A binder for this site has to satisfy several kinds of chemistry at once. The surface is built largely from loops, so exposed backbone sits beside side chains of both charges, and only a few greasy patches offer somewhere to bury a hydrophobic group. The target is ribosomal RNA small subunit methyltransferase E from Cyanophyceae, an enzyme that methylates the RNA of the small ribosomal subunit. The binder is a nanobody, a single antibody domain that reaches its target mainly through three loops, CDR1 to CDR3.

Every structure and outcome below is computed by a structure prediction model; none has been tested at the bench.

Target sequence: MATTIPVEPATPCVPWWSGYAVSVPRHSMRSPQRLIVQGRQILDQCVTLTAEQQHYLYHVLRLKVGDELWILDGQGQRWLGQIQGKTVKLLRPDCRETELSTEIILCLALLKAANFEQVLQQATELGVKRIVPIQTARSLLQPSINKYQRWQRILQEAAEQSERLYVPALSDPLSVAEMVSLTPKGYIASLAAPELLWDCLPQMNLSEPIYLAIGPEGGWTASELEQVLAAGWQAVSLGRRTLRAVTAAIASLSVVSHYAERHCVSPQQH

Starting nanobody: QVQLVESGGGLVQVGGSLRLSCVVSGSEFFVSDTGWYRQAPGKRREMVADISSAILTEYAGSVKGRFTISRDNAKKTSYLQMNNVKPEDTGVYYCRLYNNGSYWGQGTQVTVSS

Predicted complex (target, then binder):
């Protein structure tokens, strides 16, 4: 479905296919292969490959020394790389935008494993930048090392499937006190809040990261809510019905991400 | 604005111990990977240890079992505990924060003497 109605905005959005800076292929080329690497593998414009990555490149993809591929840091950067054995030389950066112009940070109380994992997948698809697990009085689980590694894999797979250049960051679990130190103003979901998240959107500064806090199934304690509000955060409602934590996380992200898509900064902004 | 300040370097005898600290200004500390790198005289900078979260660590083979990286969220500080140091550990140690690119400290000198 194509729209012919011009958007009358101060800041038109630039989709991933780029309506303003048209990148027309100058000749027919197949898409090169891709490899996501960790930041610790990148030093001085060179990637040191793991044994698994070497196997993938040489035996699964059947690439050879001298061949080119896309290298992604999972943090929004992509380079054209050239294989040099156990390393890949980064030749030049490449520009492709898949990310919201506004960073959305999800401060998510620790949930039962299946529910937490569902939010990781779906939040990634909705363009979340960072997920900060929060240890609350009523949260249920401390992650094991194995579970944390699984969560990192889920984020990477969801980013790949949604074709993002950025794999959302997953921080260490923070206390509520540590959470409120991240920003002077964030938004905390509470059933009793007088104002809907929707009604707060126009007052959000989309040039700064937007922090959304979602509590555990048992909710925030009164003490926790008081602490967060005293730090300058705003309580917001997600409607008149009690939402499960998964639903609350996805609903809040959907509302903010759609608003950000509608009001994103144009890359041609003067 | 993210700033990284290393401290704790100096002279240490072979077999001794030293703890390096990297204080990070700003909340990016909580959501970023931190690492320690070193550069010996006439050598390229190399990774020593990395911690992507308090649970997930990685070490260079030459320091595994001797060095430990850790974090203190309350102090926004990354630590490198260097035990049983060897002459080849001599060099300038840099703290690195990786978040869509690298942020580096100015480095702290470690000299292992016999």
């Amino acid at each position: 479905m194509a729209t012919t109605i011009p958007v009358e905005p101060a800041t038109p959005c630039v989709p991933w296919w780029s309506g303003y800076a048209v990148s027309v292929p100058r000749h027919s080329m197949r898409s090169p292969q891709r490899l996501i690497v960790q930041g610790r593998q990148i030093l001085d414009q060179c990637v040191t490959l793991t044994a698994e990555q070497q196997h993938y490149l040489y035996h699964v993809l059947r690439l050879k020394v001298g061949d080119e591929l896309w290298i992604l840091d999972g943090q929004g950067q992509r380079w054209l790389g050239q294989i040099q054995g156990k390393t890949v030389k980064l030749l030049r950066p490449d520009c492709r935008e898949t990310e919201l112009s506004t960073e959305i940070i999800l401060c998510l109380a620790l949930l039962k494993a299946a529910n937490f994992e569902q939010v990781l997948q779906q939040a990634t698809e909705l363009g979340v930048k960072r997920i900060v697990p929060i240890q609350t009085a009523r949260s249920l689980l401390q992650p094991s090392i194995n579970k944390y590694q699984r969560w990192q894999r889920i984020l990477q797979e969801a980013a790949e499937q949604s074709e993002r250049l950025y794999v959302p960051a997953l921080s260490d679990p923070l206390s509520v006190a540590e959470m409120v130190s991240l920003t002077p103003k964030g938004y905390i979901a509470s059933l009793a809040a007088p104002e809907l998240l929707w009604d707060c959107l126009p007052q959000m500064n989309l040039s700064e990261p937007i922090y959304l806090a979602i509590g555990p199934e048992g909710g925030w304690t009164a003490s926790e809510l008081e602490q967060v509000l005293a730090a300058g955060w705003q309580a917001v409602s997600l409607g008149r019905r009690t939402l499960r934590a998964v639903t609350a996380a996805i609903a809040s992200l959907s509302v903010v991400s759609h608003y950000a898509e509608r009001h994103c900064v144009s890359p041609q902004q003067h | 604005q993210v700033q990284l300040v290393e401290s704790g370097g100096g002279l240490v005898q072979v077999g001794g111990s030293l703890r390096l600290s990297c204080v990070v200004s700003g909340s990016e500390f909580f959501v970023s990977d931190t690492g320690w790198y070193r550069q010996a005289p006439g050598k390229r900078r190399e990774m020593v240890a990395d911690i992507s979260s308090a649970i997930l660590t990685e070490y260079a083979g030459s320091v595994k079992g001797r060095f430990t990286i850790s974090r203190d969220n309350a102090k926004k500080t990354s630590y490198l505990q260097m035990n049983n140091v060897k002459p080849e550990d001599t060099g300038v140690y840099y703290c690195r924060l990786y978040n869509n690119g690298s942020y580096w400290g100015q480095g702290t000198q470690v000299t292992v003497s016999s």

Residues are numbered sequentially along each chain, not by an antibody numbering scheme.

In the starting model, CDR3 does much of the polar work. The binder's Arg96 side chain hydrogen-bonds to the backbone of the target's Gly39 and Ile42. Tyr98 lies against Gly39, Asp73 and Gln75 and hydrogen-bonds to Asp73, while the backbone of Asn100 bonds to Gln75. In CDR2, Asp50 and Glu58 both rest on the target's Arg40, Ile55 sits against Ile145 and Tyr148, and Leu56 covers Gln149. Val31 in CDR1 touches Arg130, and the framework residues Tyr37 and Trp104 cover Leu43. This design is the first running best.

## Trial 1: R96I/Y98Q

The predicted binding call for R96I/Y98Q against the target is a large loss, so the running best stays. Both swaps fall in CDR3. Arg96 had been bonding to the backbone of Gly39 and Ile42, and Tyr98 had been contacting Gly39, Gln75 and Asp73. With Ile96 and Gln98, the model settles on no trustworthy arrangement, so new contacts cannot be read. A likely factor is that isoleucine's side chain cannot hydrogen-bond at all, though the two swaps are not separated.

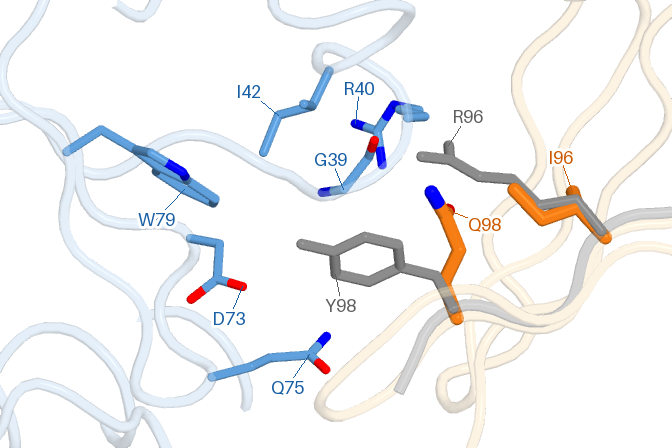
R96I and Y98Q laid onto the earlier design's pose, near the target's Gly39, Arg40, Ile42, Asp73, Gln75 and Trp79; old side chains are gray, new ones orange and target residues blue. Each close-up shows one of several predicted models, with close polar atoms joined by dashes; the description keeps to bonds found in a majority of the models.

## Trial 2: A54G/N100R

The A54G/N100R variant is built from the running best. Toward the target, it is predicted to be neither stronger nor weaker, and it is not carried forward. In CDR2, residue 54 only grazes the target's Asp172, as alanine or as glycine. In CDR3, Arg100 keeps the backbone bond to Gln75 and adds one to Gln77, while its side chain lies on Gln75 and bonds to that residue's backbone. The binder's Ser53 also gains a hydrogen bond to Gln152. These extra contacts bring no predicted benefit here, and the contacts don't say why.

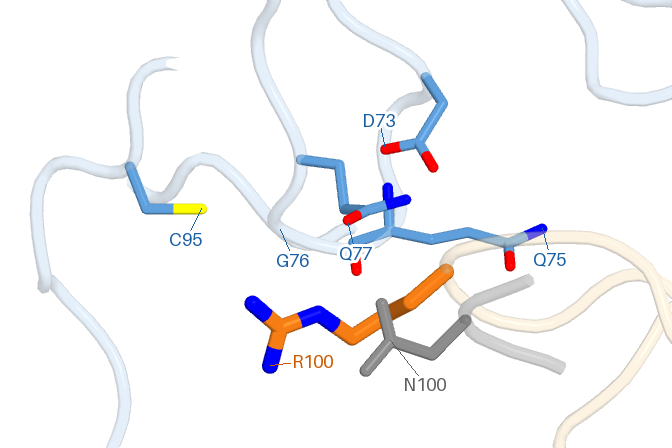
N100R near the target's Asp73, Gln75, Gly76, Gln77 and Cys95.

## Trial 3: L56I/Y98S

Carrying L56I/Y98S, the binder is, in relation to the running best, predicted to be impaired in binding, and the swaps are dropped. Leu56 in CDR2 had covered Gln149; Tyr98 in CDR3 had touched Gly39, Asp73 and Gln75. Neither replacement has a reliably modelled position. Serine keeps a hydroxyl but loses the aromatic ring, so lost contact area at 98 may contribute. Isoleucine is still greasy, and its share of the loss is unknown.

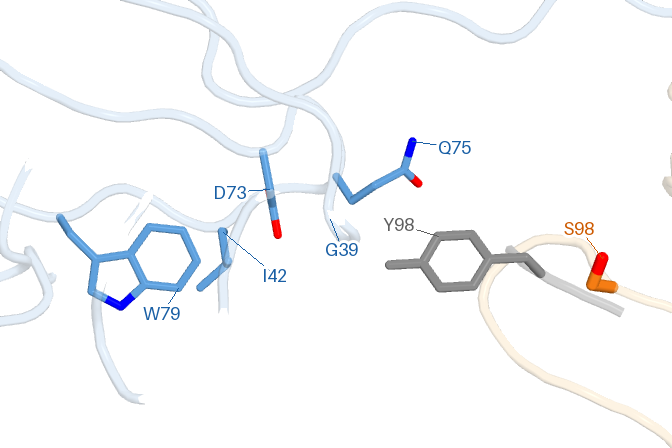
Y98S near the target's Gly39, Ile42, Asp73, Gln75 and Trp79.

## Trial 4: L56K/N100Y

The predicted binding call for L56K/N100Y against the target is a large loss, and the running best is unchanged. Leu56 had been lying on Gln149, and Asn100 had been bonding to Gln75 through its backbone. The new pair yields no dependable pose. Lysine puts a charge where a greasy side chain had been, which may be costly, but the bulky tyrosine arrives at the same time and could matter as much.

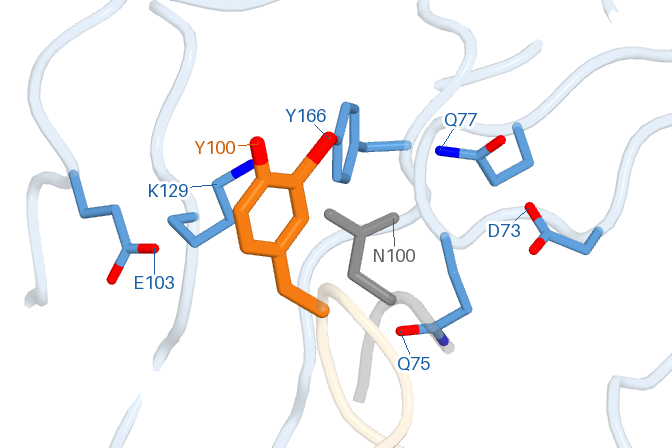
N100Y near the target's Asp73, Gln75, Gln77, Glu103, Lys129 and Tyr166.

## Trial 5: E58Y/N99E

The E58Y/N99E variant is built from the running best. Toward the target, it is predicted to be the stronger binder, and it becomes the new running best. In CDR2, residue 58 rests on the target's Arg40 both before and after. In CDR3, residue 99 makes only slight contact with Gln75 in either form. Elsewhere, the binder's Phe30 now reaches Ser171. Tyrosine may suit Arg40 because an aromatic ring can lie well against an arginine, but N99E came along too, so the credit stays shared.

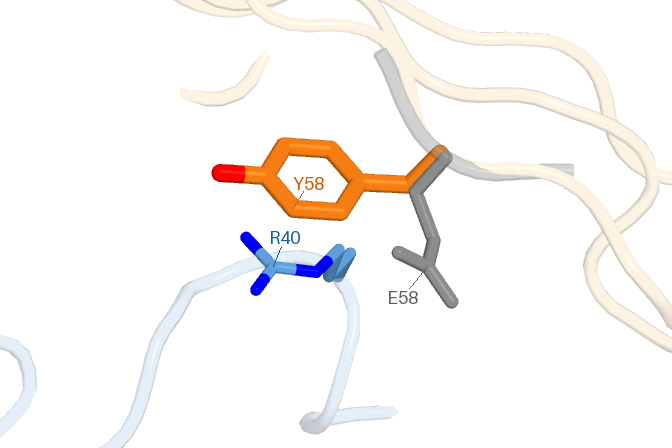
E58Y near the target's Arg40.

## Trial 6: L56M/R96H

Carrying L56M/R96H, the binder is, in relation to the running best, predicted to be impaired in binding, and the swaps are set aside. In the current running best, Leu56 touches both Ile145 and Gln149; Met56 keeps only Gln149. Arg96 had bonded to the backbone of Gly39 and Ile42, whereas His96 just grazes Gly39. The binder also shifts on the surface, with Phe30 replacing Val31 against Arg130. Histidine is shorter than arginine and may not span the same distance, though the loss cannot be pinned on it alone.

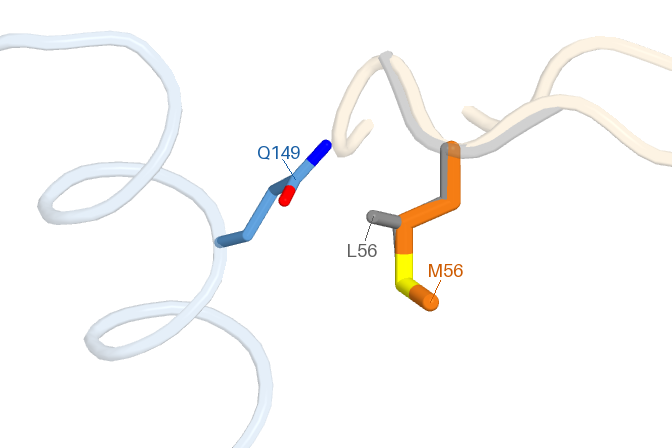
L56M near the target's Gln149, with the old binder laid onto the new pose.

## Trial 7: L56H/N100E

The predicted binding call for L56H/N100E against the target is a large loss; nothing is carried forward. Leu56 had covered Ile145 and Gln149, and the backbone of Asn100 had bonded to Gln75 and Gln77. The model gives no reliable placement for His56 or Glu100. Swapping a greasy leucine for a polar histidine probably weakens the contact with Ile145, but the acid at 100 changes at the same time.

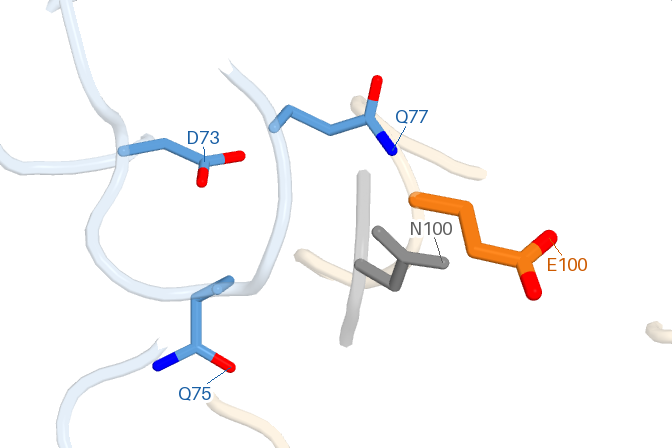
N100E near the target's Asp73, Gln75 and Gln77.

## Trial 8: A54G/N100R

The A54G/N100R variant is built from the running best, which now contains Tyr58 and Glu99. Toward the target, it is predicted to be the stronger binder, and it becomes the new running best. Ala54 had touched Tyr148; Gly54 only skims Leu170, Ser171 and Asp172, while neighboring Ile55 takes up contacts with Ile145 and Tyr148. Arg100 rests on Gln75 and keeps a backbone bond to it, losing the one to Gln77. The same pair made no predicted difference in Trial 2, so its value seems to depend on the surrounding sequence. The contacts don't show how.

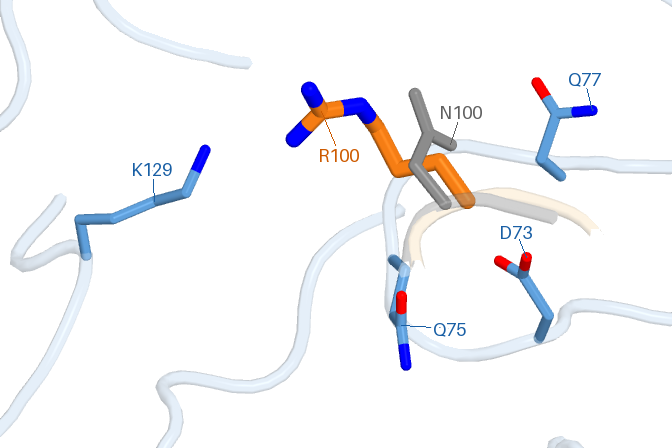
N100R near the target's Asp73, Gln75, Gln77 and Lys129.

## Trial 9: R96N/Y98T

Carrying R96N/Y98T, the binder is, in relation to the running best, predicted to be severely impaired in binding, and the running best stands. Arg96 had held the backbone of Gly39 and Ile42. Tyr98 had covered those two residues along with Asp73 and Gln75, and had bonded to Asp73. No convincing pose emerges for the variant. Asparagine and threonine are polar, yet both are much smaller than what they replace, so polarity without reach may not be enough.

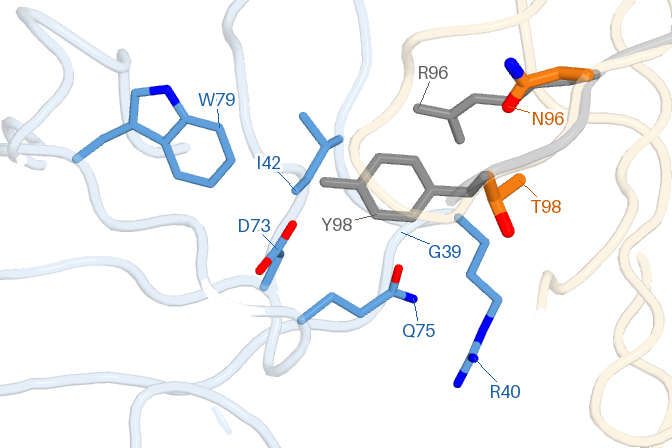
R96N and Y98T laid onto the earlier design's pose, near the target's Gly39, Arg40, Ile42, Asp73, Gln75 and Trp79.

## Trial 10: Y58D/Y98D

The predicted binding call for Y58D/Y98D against the target is a large loss, so neither swap is kept. Tyr58 had rested on Arg40, and Tyr98 had bonded to Asp73 while touching Gly39, Ile42 and Gln75. Neither aspartate is placed with confidence. At 98, a negative charge would be introduced beside the target's own acid, Asp73, where repulsion is likely. The trial doesn't show how much the change at 58 adds.

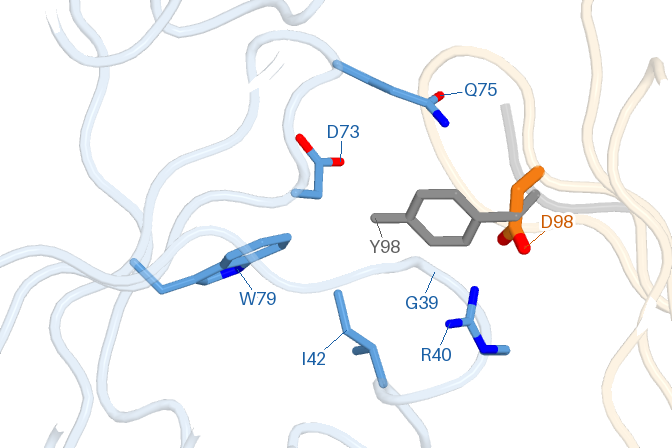
Y98D laid onto the earlier design's pose, near the target's Gly39, Arg40, Ile42, Asp73, Gln75 and Trp79.

## Trial 11: Y58E/E99R/R100Y

The Y58E/E99R/R100Y variant is built from the running best. Toward the target, it is predicted to be much the weaker binder, and it is discarded. Tyr58 had been on Arg40, Glu99 had grazed Gln75, and Arg100 had both rested on Gln75 and bonded to it through its backbone. The model cannot place the three new residues reliably. Glu58 is what the starting design carried, so that reversal alone may not account for so large a drop. The contacts don't single out a cause.

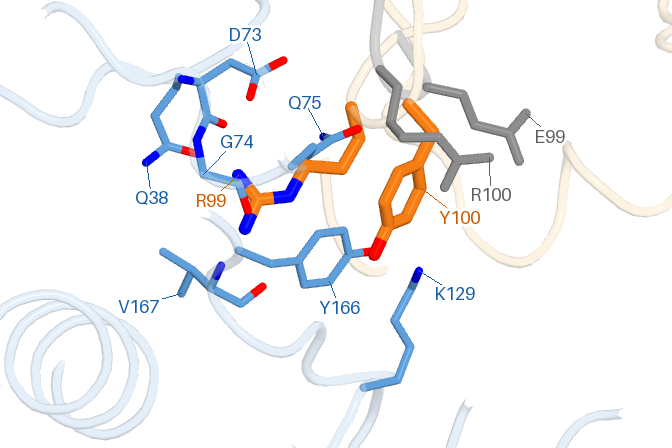
E99R and R100Y laid onto the earlier design's pose, near the target's Gln38, Asp73, Gly74, Gln75, Lys129, Tyr166 and Val167.

## Trial 12: Y58E/Y98D/R100Y

Carrying Y58E/Y98D/R100Y, the binder is, in relation to the running best, predicted to be severely impaired in binding, and the running best remains. This set gives up Tyr58 on Arg40, Tyr98 with its bond to Asp73, and Arg100 on Gln75, and no trustworthy pose replaces them. Asp98 would again set like charge near Asp73, a plausible contributor, although three positions change together.

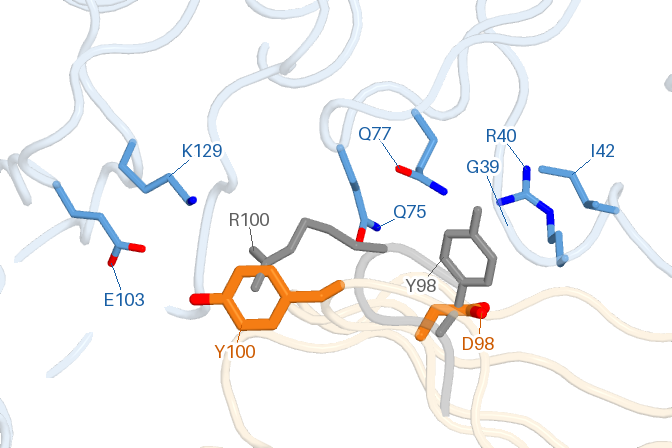
Y98D and R100Y laid onto the earlier design's pose, near the target's Gly39, Arg40, Ile42, Gln75, Gln77, Glu103 and Lys129.

## Trial 13: D50E/Y98L

The predicted binding call for D50E/Y98L against the target is a large loss, and the swaps go no further. Asp50, in CDR2, had sat against Arg40, and Tyr98 had combined broad contact with a hydrogen bond to Asp73. The variant has no dependable pose. Glutamate keeps the negative charge at 50 but is longer. Leucine is greasy yet has no hydroxyl, so it cannot replace the bond to Asp73, which may explain part of the drop.

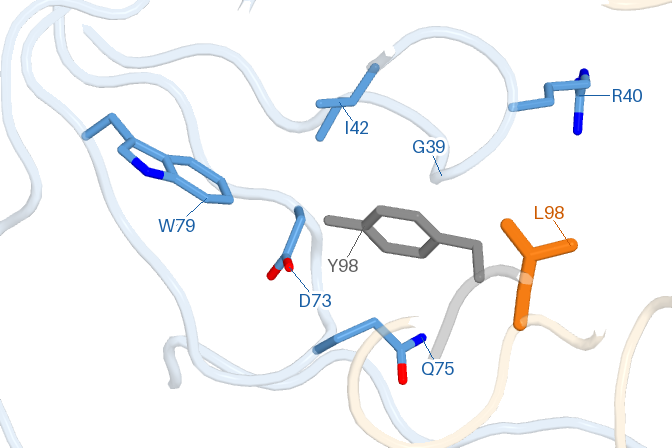
Y98L near the target's Gly39, Arg40, Ile42, Asp73, Gln75 and Trp79.

## Trial 14: S53F/L56K

The S53F/L56K variant is built from the running best. Toward the target, it is predicted to be the weaker binder, and it is not adopted. Both positions are in CDR2. Ser53 had only brushed Arg130, Leu170, Ser171 and Asp172; Phe53 lies firmly on Ala169, Leu170 and Ser171. Lys56, however, keeps no steady contact where Leu56 had covered Gln149, and the whole binder shifts. The new aromatic contact evidently doesn't offset the rest, perhaps because lysine is a poor stand-in for a greasy side chain.

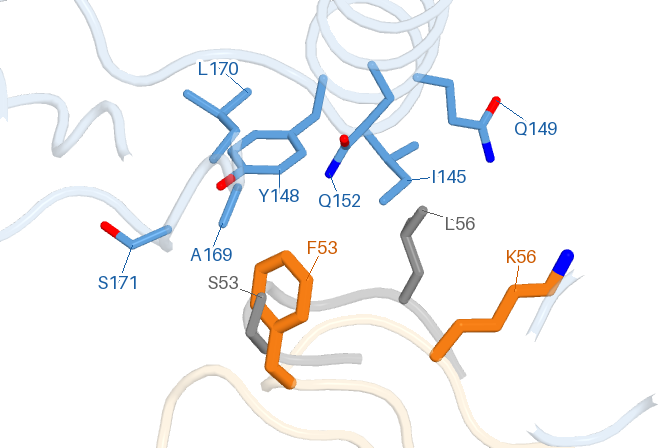
S53F and L56K near the target's Ile145, Tyr148, Gln149, Gln152, Ala169, Leu170 and Ser171.

## Trial 15: S32W/L56N/R96Q

Carrying S32W/L56N/R96Q, the binder is, in relation to the running best, predicted to be impaired in binding, and the swaps are left behind. In CDR1, Ser32 had grazed Arg130, while Trp32 rests on Gln75. Asn56 still touches Gln149, as Leu56 did. Gln96 holds nothing steadily, so the bonds to the backbone of Gly39 and Ile42 disappear. That loss is the clearest change for the worse, and glutamine's shorter, uncharged side chain may be behind it.

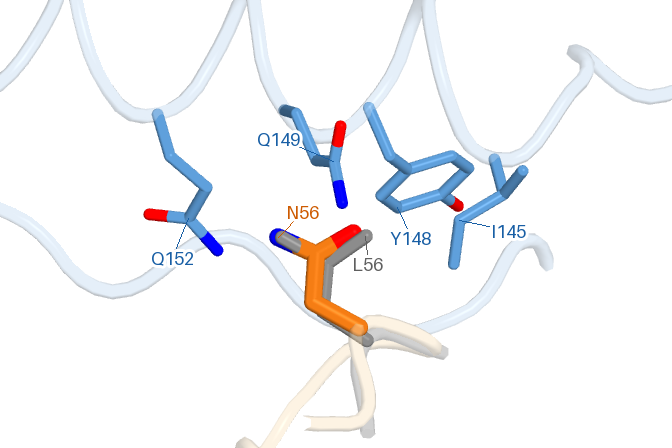
L56N near the target's Ile145, Tyr148, Gln149 and Gln152.

## Trial 16: D50Q/Y98Q

The predicted binding call for D50Q/Y98Q against the target is a large loss, leaving the running best in place. Asp50 had rested on Arg40, and Tyr98 had covered Gly39, Ile42, Asp73 and Gln75 while bonding to Asp73. Neither glutamine is confidently positioned. Removing the negative charge opposite Arg40 probably hurts, but losing the aromatic ring at 98 could do so equally.

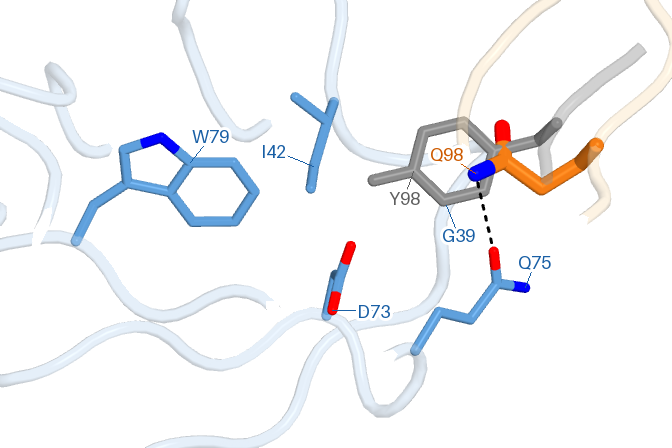
Y98Q near the target's Gly39, Ile42, Asp73, Gln75 and Trp79.

## Trial 17: E28R/S53R/G101F

The E28R/S53R/G101F variant is built from the running best. Toward the target, it is predicted to be the stronger binder, and it becomes the new running best. In CDR1, Glu28 had no steady contact, whereas Arg28 forms a salt bridge with Glu103. In CDR2, Ser53 had only brushed the surface; Arg53 rests on Gln75 and bonds to Tyr166 and to the backbone of Val167. In CDR3, Gly101 had skimmed Asp73, while Phe101 lies on Gln77. The pose shifts: Arg100 gains a bond to the backbone of Gly76, and framework Arg45 gives up Leu43. Opposite charges meeting at Glu103 may help, but the three swaps are not separated.

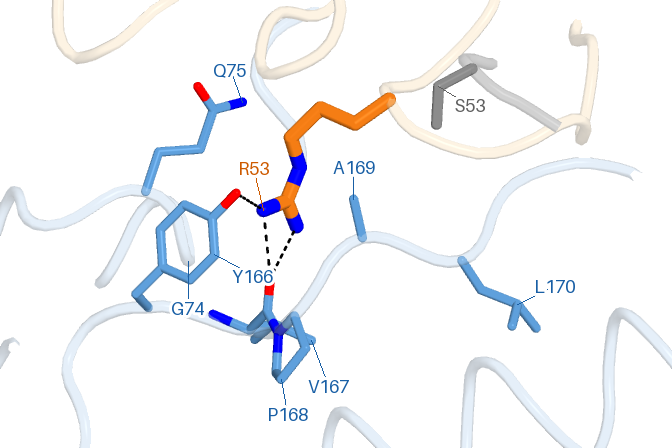
S53R near the target's Gly74, Gln75, Tyr166, Val167, Pro168, Ala169 and Leu170.

## The overall best

The design from Trial 17 is the overall best, predicted to bind far better than the starting nanobody. It carries E28R, S53R, A54G, E58Y, N99E, N100R and G101F. Its interface is modelled with moderate confidence.

Final nanobody: QVQLVESGGGLVQVGGSLRLSCVVSGSRFFVSDTGWYRQAPGKRREMVADISRGILTYYAGSVKGRFTISRDNAKKTSYLQMNNVKPEDTGVYYCRLYERFSYWGQGTQVTVSS

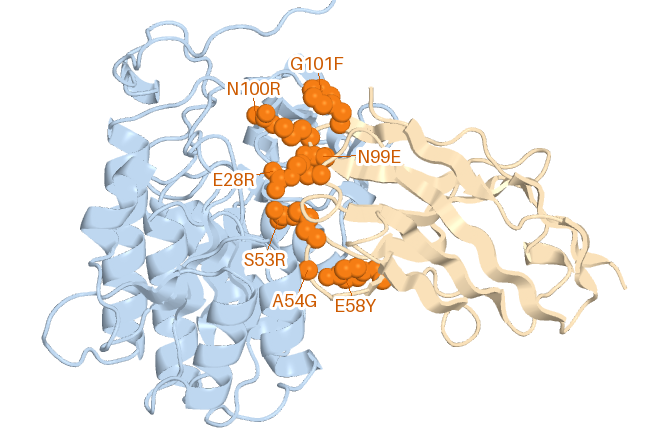
The whole final complex, with the target in pale blue, the binder in pale orange and the side chains that differ from the start as orange spheres.

## What this target wants from a binder

The predictions favor keeping the CDR3 anchors. Position 96 appears to want arginine, long enough and polar enough to bond to the backbone of Gly39 and Ile42; isoleucine, histidine, asparagine and glutamine all appear in weaker variants. Position 98 appears to want tyrosine, which pairs an aromatic surface with a bond to Asp73. Glutamine, serine, threonine, aspartate and leucine each keep at most part of that, and all come with predicted losses. Neither position was ever changed alone, so these are strong patterns, not proofs.

In CDR2, the predictions favor leucine at 56, against Ile145, Gln149 and Gln152; every replacement tried, greasy or polar, sits in a losing combination. Around Arg40, they favor aspartate at 50 and tyrosine at 58, though the evidence at both is bundled with other swaps.

Along the loops around Gln75 and Gln77, arginine at 100 is favored once Tyr58 and Glu99 are present, while tyrosine and glutamate there appear only in losing sets. Arginines at 28 and 53 and phenylalanine at 101 are favored as a group, reaching Glu103, the Tyr166 and Val167 region, and Gln77.

What to avoid, on these predictions, is an acid near Asp73, a charge in place of Leu56, or a short side chain where Arg96 must reach. A new contact is also no guarantee: Phe53 and Trp32 both gained one in variants that were still predicted to bind less well.